# Fitting a minibinder to a CRAL-TRIO domain

The surface in question belongs to a CRAL-TRIO domain-containing protein from Etheostoma spectabile. It spans several helices, neighboring strands and loops, mixing aromatic and aliphatic side chains with polar ones. Nobody has measured binding here: every structure and outcome is a computed prediction.

Target sequence: MQVIRPYLRVITHGGYYGEGLNAIIVFSACYLPDSSCPDYHYIMENLFLFVVSSLEMLVAEDYLIIYMNGATPRSKMPGISWLKKCYQMIDRRLRKNLKSLVIAHPTWFIRTVLAISRPFISVKFMSKIQYVHSLDELAEIVSMEQVHVPECVVQ

Starting binder, 90 residues: MKKMSKKDKKKEKKFLKALKKFLKKFRKSLERKKKNGDGGSEDEVLSALADLASASSSDGFFLFFIIFFFFFDGFRDLLSELLFEKFKNQ

Predicted complex (target, then binder):
Amino acid sequence: MQVIRPYLRVITHGGYYGEGLNAIIVFSACYLPDSSCPDYHYIMENLFLFVVSSLEMLVAEDYLIIYMNGATPRSKMPGISWLKKCYQMIDRRLRKNLKSLVIAHPTWFIRTVLAISRPFISVKFMSKIQYVHSLDELAEIVSMEQVHVPECVVQ
Amino acid sequence: MKKMSKKDKKKEKKFLKALKKFLKKFRKSLERKKKNGDGGSEDEVLSALADLASASSSDGFFLFFIIFFFFFDGFRDLLSELLFEKFKNQ
């Protein structure tokens, strides 16, 4: 637990939107550990478990994810057994209650990954994805008062 | 926004190549399962998934993780079958 504390900022609560009932969850990719980090595999395993557990507790009702893209460190997955653990932890409510996934500052790479993957993604999920290209555009969707914007994203 | 290094751009291209390869094998496995009721290329799909997971691009893999593990029900069903089958046959 103490070893992953510096990386917990990868997921933060950004307040609420709508009529005050829908949680805003901010995922900041630039806070992920670099693959050269000591104990990298242990950190990544526990960090993803923390992320899934945090989402599970916050998503009793409709919620919105803001994906803050920026310069990100190099990361690798621990392997197939890790994938199984993550899959087993994903709650049905995580999938059903997602109202919108807002991707801030999408790069050509991110757009390409989604484009290649699109035939395998449901139409319903694709309809929930939005791109914003500035913090001003993001502010039109949600209140920014409680949204932490990483330094790596600020222009 | 920070500029991408040459090393980061190379890793992105490697990840995209691995992603295309994985999706091609995944599509073939789904087509075989639809016809025969048994996807005869499941080991190839698992191998390609392992290759994709080992590709070192943090943006691509975490976005793939979010899309496929949280929000792609059809992929989750197939992956569940493959993972449980693999562990069962240890």

Each mutant changes the running best, which initially is this starting binder.

## Helix 2 and the following loop

Predicted binding verdict for leucine 49 to valine in the binder: worsened. Valine shortens a helix 2 side chain, but neither version docks reliably, so contacts offer no explanation.

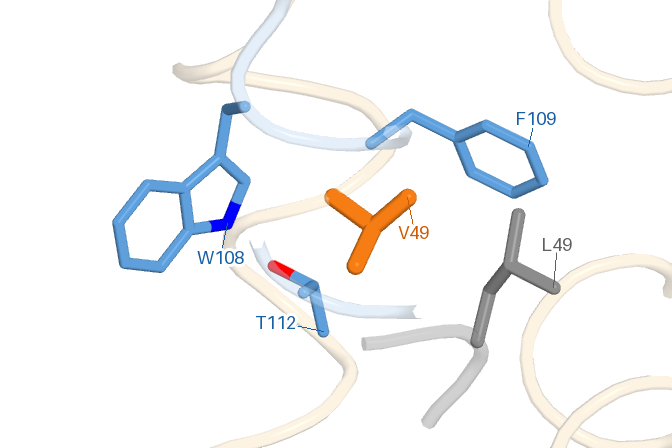
Leucine 49 to valine near target Trp108 and Phe109, with the old binder overlaid on the new pose (old side chain gray, new orange, target blue). Each close-up shows one of several predicted models, with close polar atoms joined by dashes; some don't hold up in repeat predictions, and the text doesn't count them.

In the aspartate 59 to asparagine mutant, the modelled interaction is strengthened. A credible pose appears, with this loop residue hydrogen bonding to target Thr72 and resting against Phe109. A neutral amide probably suits that partly greasy spot better than a charge. This becomes the running best.

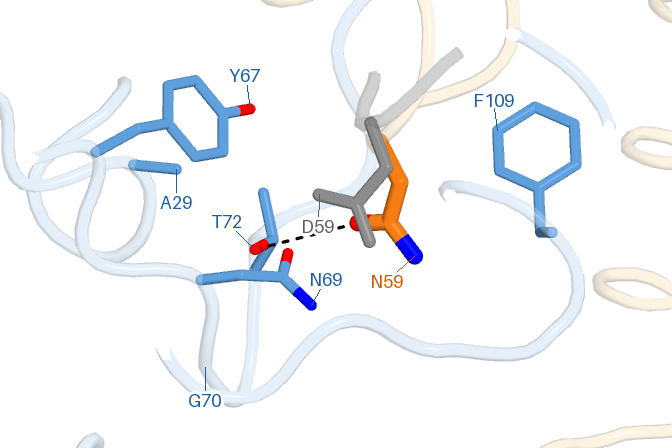
Aspartate 59 to asparagine, with target Thr72 and Phe109.

## Helix 3 and its surroundings

So, isoleucine 66 to serine, isoleucine 67 to glutamate and phenylalanine 70 to tyrosine versus the running best: the mutant is predicted to bind far more weakly. The isoleucines cover target Tyr67, Leu101, Leu114 and Ile121, and the phenylalanine meets Leu94. With the changes, docking becomes unreliable. Polar groups plausibly suit this oily surface poorly, though no single change can be blamed.

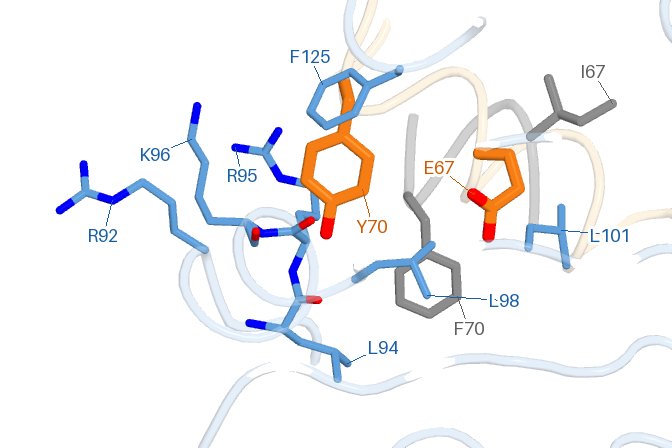
Isoleucine 67 to glutamate and phenylalanine 70 to tyrosine, overlaid on the earlier pose near target Leu94 and Leu101.

Computed verdict for glutamate 12 to isoleucine, leucine 63 to valine and arginine 76 to glutamine: worsened. The original residues touch target Phe109, Ile110 with Val113, and Tyr87, respectively. Glutamine removes a like charge near target Arg95, yet the mutant has no dependable pose. Lost packing may outweigh that relief.

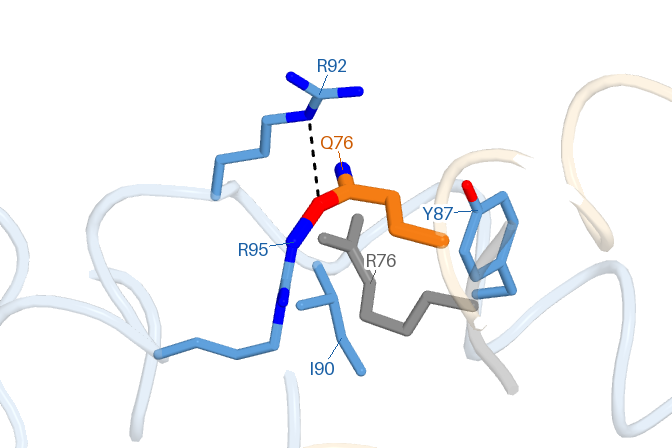
Arginine 76 to glutamine, with target Tyr87 and Arg95.

With serine 58 to proline and phenylalanine 75 to tyrosine, the predicted interaction is strengthened. Proline gives up serine's hydrogen bonds to target Pro73 and Ser75 and only grazes that loop. In helix 4, tyrosine reaches target Phe120, where phenylalanine has no lasting contact. Loop stiffening or the aromatic contact could be responsible, and both changes carry forward.

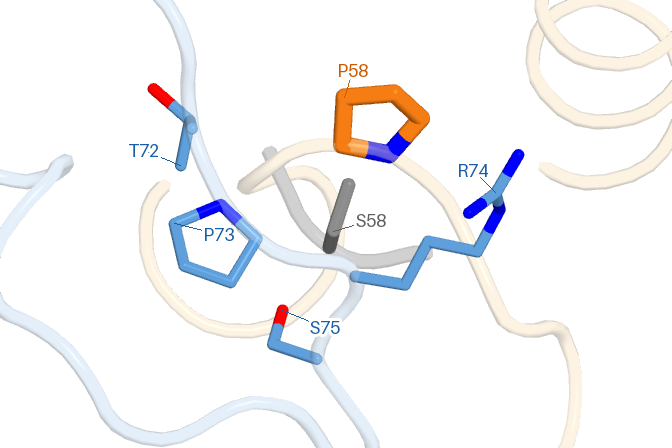
Serine 58 to proline, beside target Thr72 through Ser75.

## Around the loop after helix 3

Against the running best, phenylalanine 70 to glutamate with phenylalanine 71 to valine is expected to bind much more weakly. The first ring lies against target Ile90, Leu94 and Arg95, the second among Leu98, Leu101, Ile121, Phe125 and Ile129. Swapping them for a charge and a short branch probably strips too much hydrophobic cover, and the pose becomes uncertain.

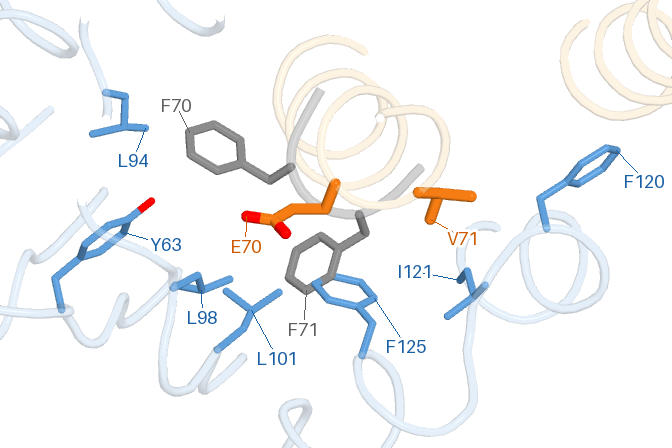
Phenylalanine 70 to glutamate and phenylalanine 71 to valine, with target Leu94, Leu98 and Phe125.

Predicted verdict for aspartate 73 to tyrosine: sharply worsened. This helix 4 aspartate forms a salt bridge with target Arg95 and touches Phe125. The mutant cannot be placed with confidence, perhaps because tyrosine loses the charge pairing and adds bulk.

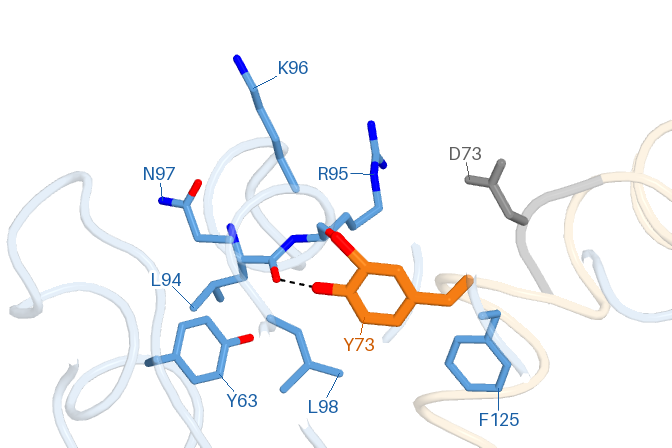
Aspartate 73 to tyrosine, with target Arg95 and Phe125.

In the mutant combining glutamate 12 to glutamine, phenylalanine 70 to asparagine and phenylalanine 72 to aspartate, the modelled interaction is greatly strengthened. Gln12 stays against target Phe109. Asn70 leaves the Leu94 patch for Phe125 and pairs backbones with target Ser122, while Asp72 trades ring packing on Phe120 and Ile121 for a backbone bond to Phe120. The loop seems to reseat itself, although the credit cannot be divided. All three changes are kept.

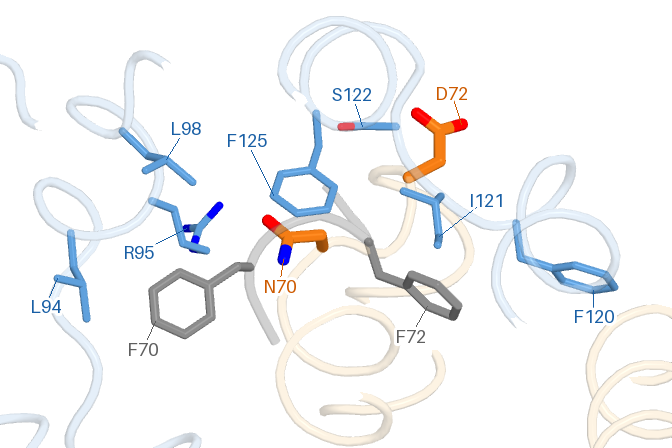
Phenylalanine 70 to asparagine and phenylalanine 72 to aspartate, with target Phe120, Ser122 and Phe125.

So, glutamine 12 to aspartate plus asparagine 70 to phenylalanine versus the running best: weaker predicted binding. Asp12 adds a salt bridge to target Arg74, and the ring settles among Leu98, Leu101 and Ile121, but the backbone bond to Ser122 disappears. That bond may matter more than the extra burial.

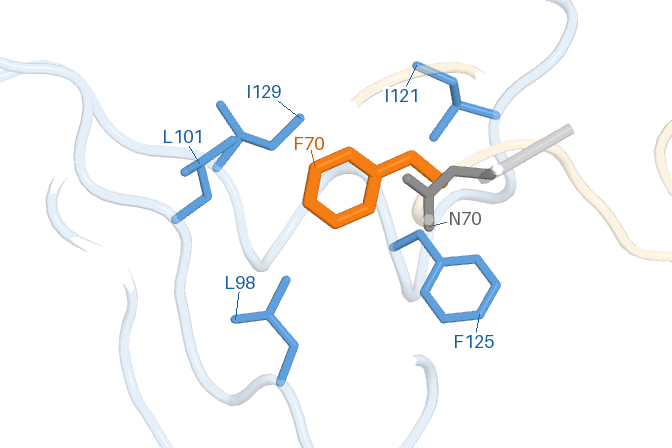
Asparagine 70 to phenylalanine, with target Leu98, Leu101 and Ile121.

## Helix 3, the tail and the connecting loops

Computed verdict for phenylalanine 62 to histidine with phenylalanine 64 to isoleucine: steady. His62 leaves target Leu101 and Ile103 for Phe27, Ala29 and Leu32, and hydrogen bonds to Tyr67. Ile64 keeps target Met77 but loses Lys76. Gains and losses seem to cancel, and the running best stands.

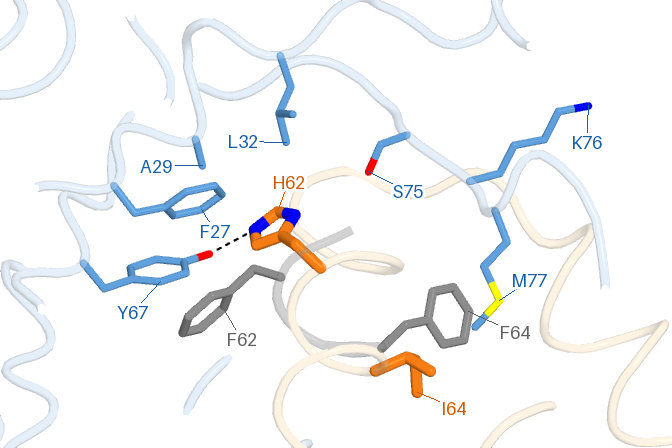
Phenylalanine 62 to histidine and phenylalanine 64 to isoleucine, with target Tyr67 and Met77.

In the phenylalanine 87 to tyrosine mutant, the predicted interaction is preserved. This tail ring still leans on target Ile80, and its hydroxyl bonds to Ser81, probably gaining little over bonding to water. The change is not kept.

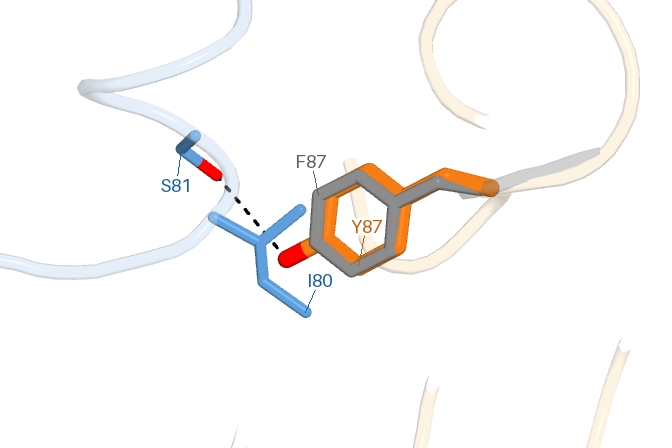
Phenylalanine 87 to tyrosine, with target Ile80 and Ser81.

Compared with the running best, phenylalanine 71 to leucine plus aspartate 72 to asparagine is predicted to bind tighter. Leucine retains the contact with target Phe120. Asparagine keeps the backbone pairing, touches target Ser122 and adds hydrogen bonds to the Pro119 and Phe120 backbone. An amide can donate to carbonyls as aspartate cannot, which may explain the gain, though leucine could contribute. Both carry forward.

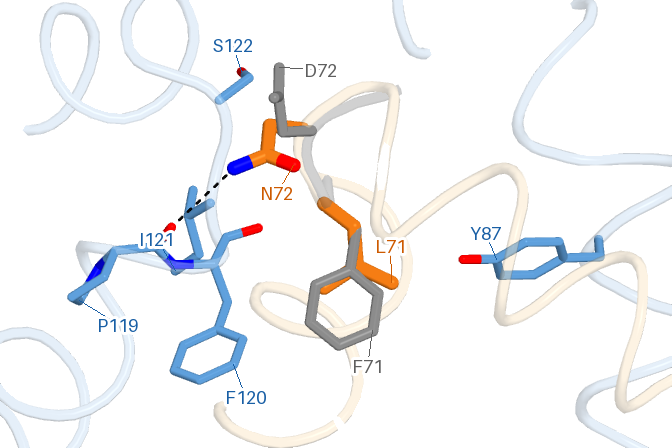
Phenylalanine 71 to leucine and aspartate 72 to asparagine, with target Pro119, Phe120 and Ser122.

Predicted verdict for phenylalanine 26 to tyrosine with proline 58 to glycine: worsened. Either helix 1 ring meets target Phe120, but glycine loses proline's contact with Arg74, and binder Phe61 loses its bond to target Ser75. A floppier loop is one plausible cause.

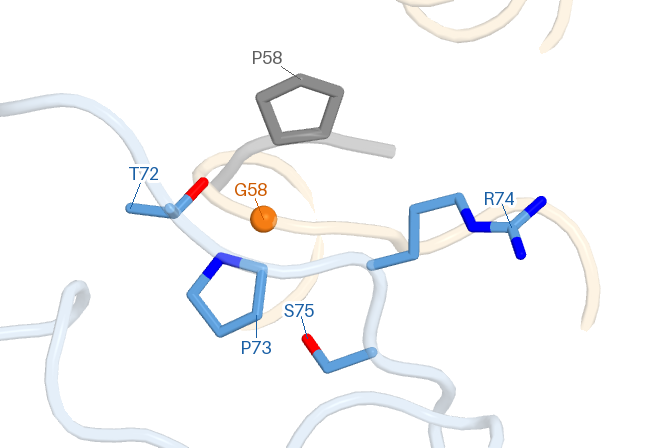
Proline 58 to glycine, beside target Thr72 through Ser75.

In the isoleucine 67 to glutamine mutant, the modelled interaction is severely weakened. Isoleucine sits against target Ser117, and glutamine leaves no trustworthy pose. Together with the earlier glutamate mutant, this suggests that the position needs a nonpolar side chain.

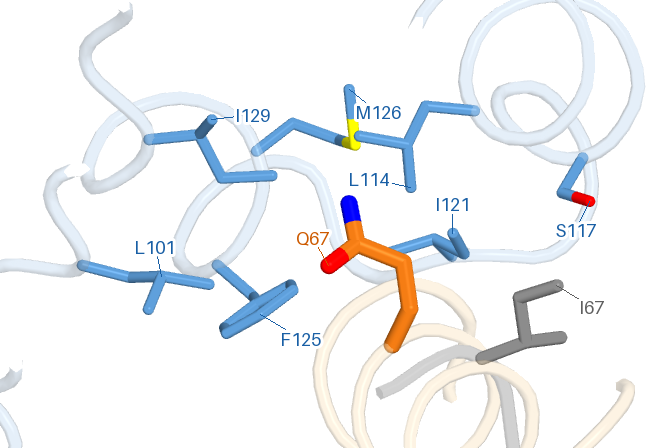
Isoleucine 67 to glutamine, overlaid on the earlier pose near target Leu114, Ser117 and Ile121.

## Helix 4 and the loop before helix 3

So, asparagine 59 to serine with phenylalanine 84 to leucine versus the running best: weaker expected binding. Asn59 by now hydrogen bonds to target Tyr67 and Asn69, and the shorter serine keeps only Asn69. Leu84 retains target Lys84 and Gln88 but misses Tyr87. Either loss of reach could be responsible.

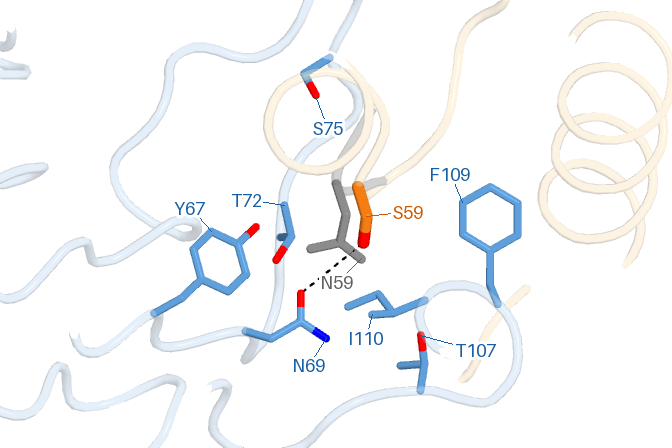
Asparagine 59 to serine, with target Tyr67 and Asn69.

Computed verdict for leucine 83 to valine: steady. Valine keeps target Lys84 but releases target Leu83 and Tyr87. Binder Ser80 picks up Tyr87, perhaps compensating. The running best stands.

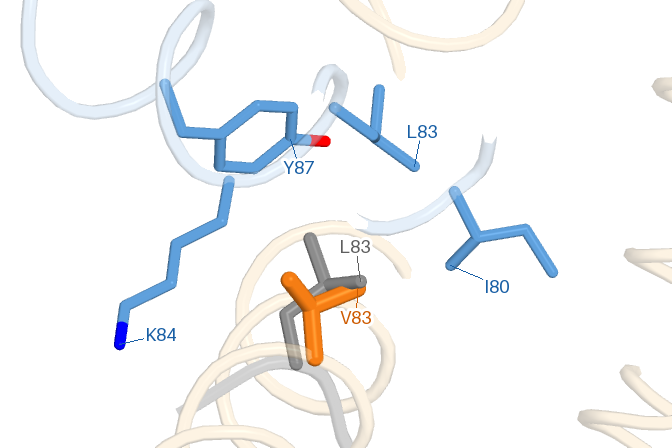
Leucine 83 to valine, with target Leu83, Lys84 and Tyr87.

## The whole interface

The overall best carries Gln12, Pro58, Asn59, Asn70, Leu71, Asn72 and Tyr75. It docks confidently and is predicted to bind far better than the start.

Final binder: MKKMSKKDKKKQKKFLKALKKFLKKFRKSLERKKKNGDGGSEDEVLSALADLASASSPNGFFLFFIIFFNLNDGYRDLLSELLFEKFKNQ

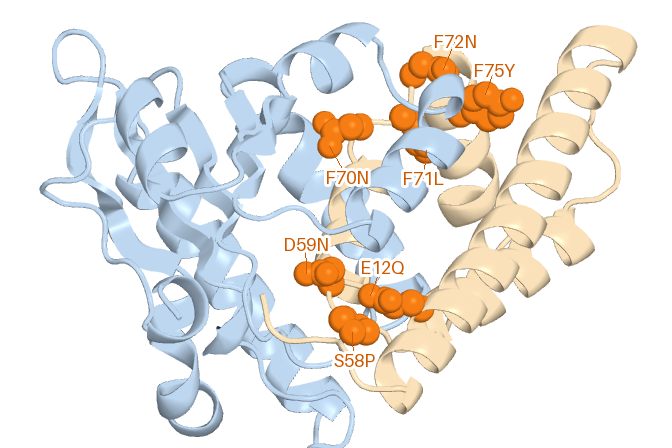
The final complex, target pale blue and binder pale orange, with changed side chains as orange spheres.

The predictions favor a hydrophobic helix 3, with binder Phe61 against target Met77 and Trp82, Leu63 against Ile110, Ile66 against Leu114 and, most clearly, a nonpolar residue at 67. Helix 1 adds Phe15, Leu16 and Leu23 along the target stretch from Phe109 to Phe120, and binder Tyr75 also meets Phe120.

In the binder's loops, the models favor proline at 58 and neutral amides: Asn59 toward target Tyr67 and Asn69, and Asn70 and Asn72 along the target backbone from Pro119 to Ser122. Binder positions 62, 64, 83 and 87 tolerate the replacements tried.

They argue against a polar residue at 67, aspartate at 59, tyrosine at 73 and, less certainly, glycine at 58. An added salt bridge or hydrogen bond does not by itself guarantee better predicted binding.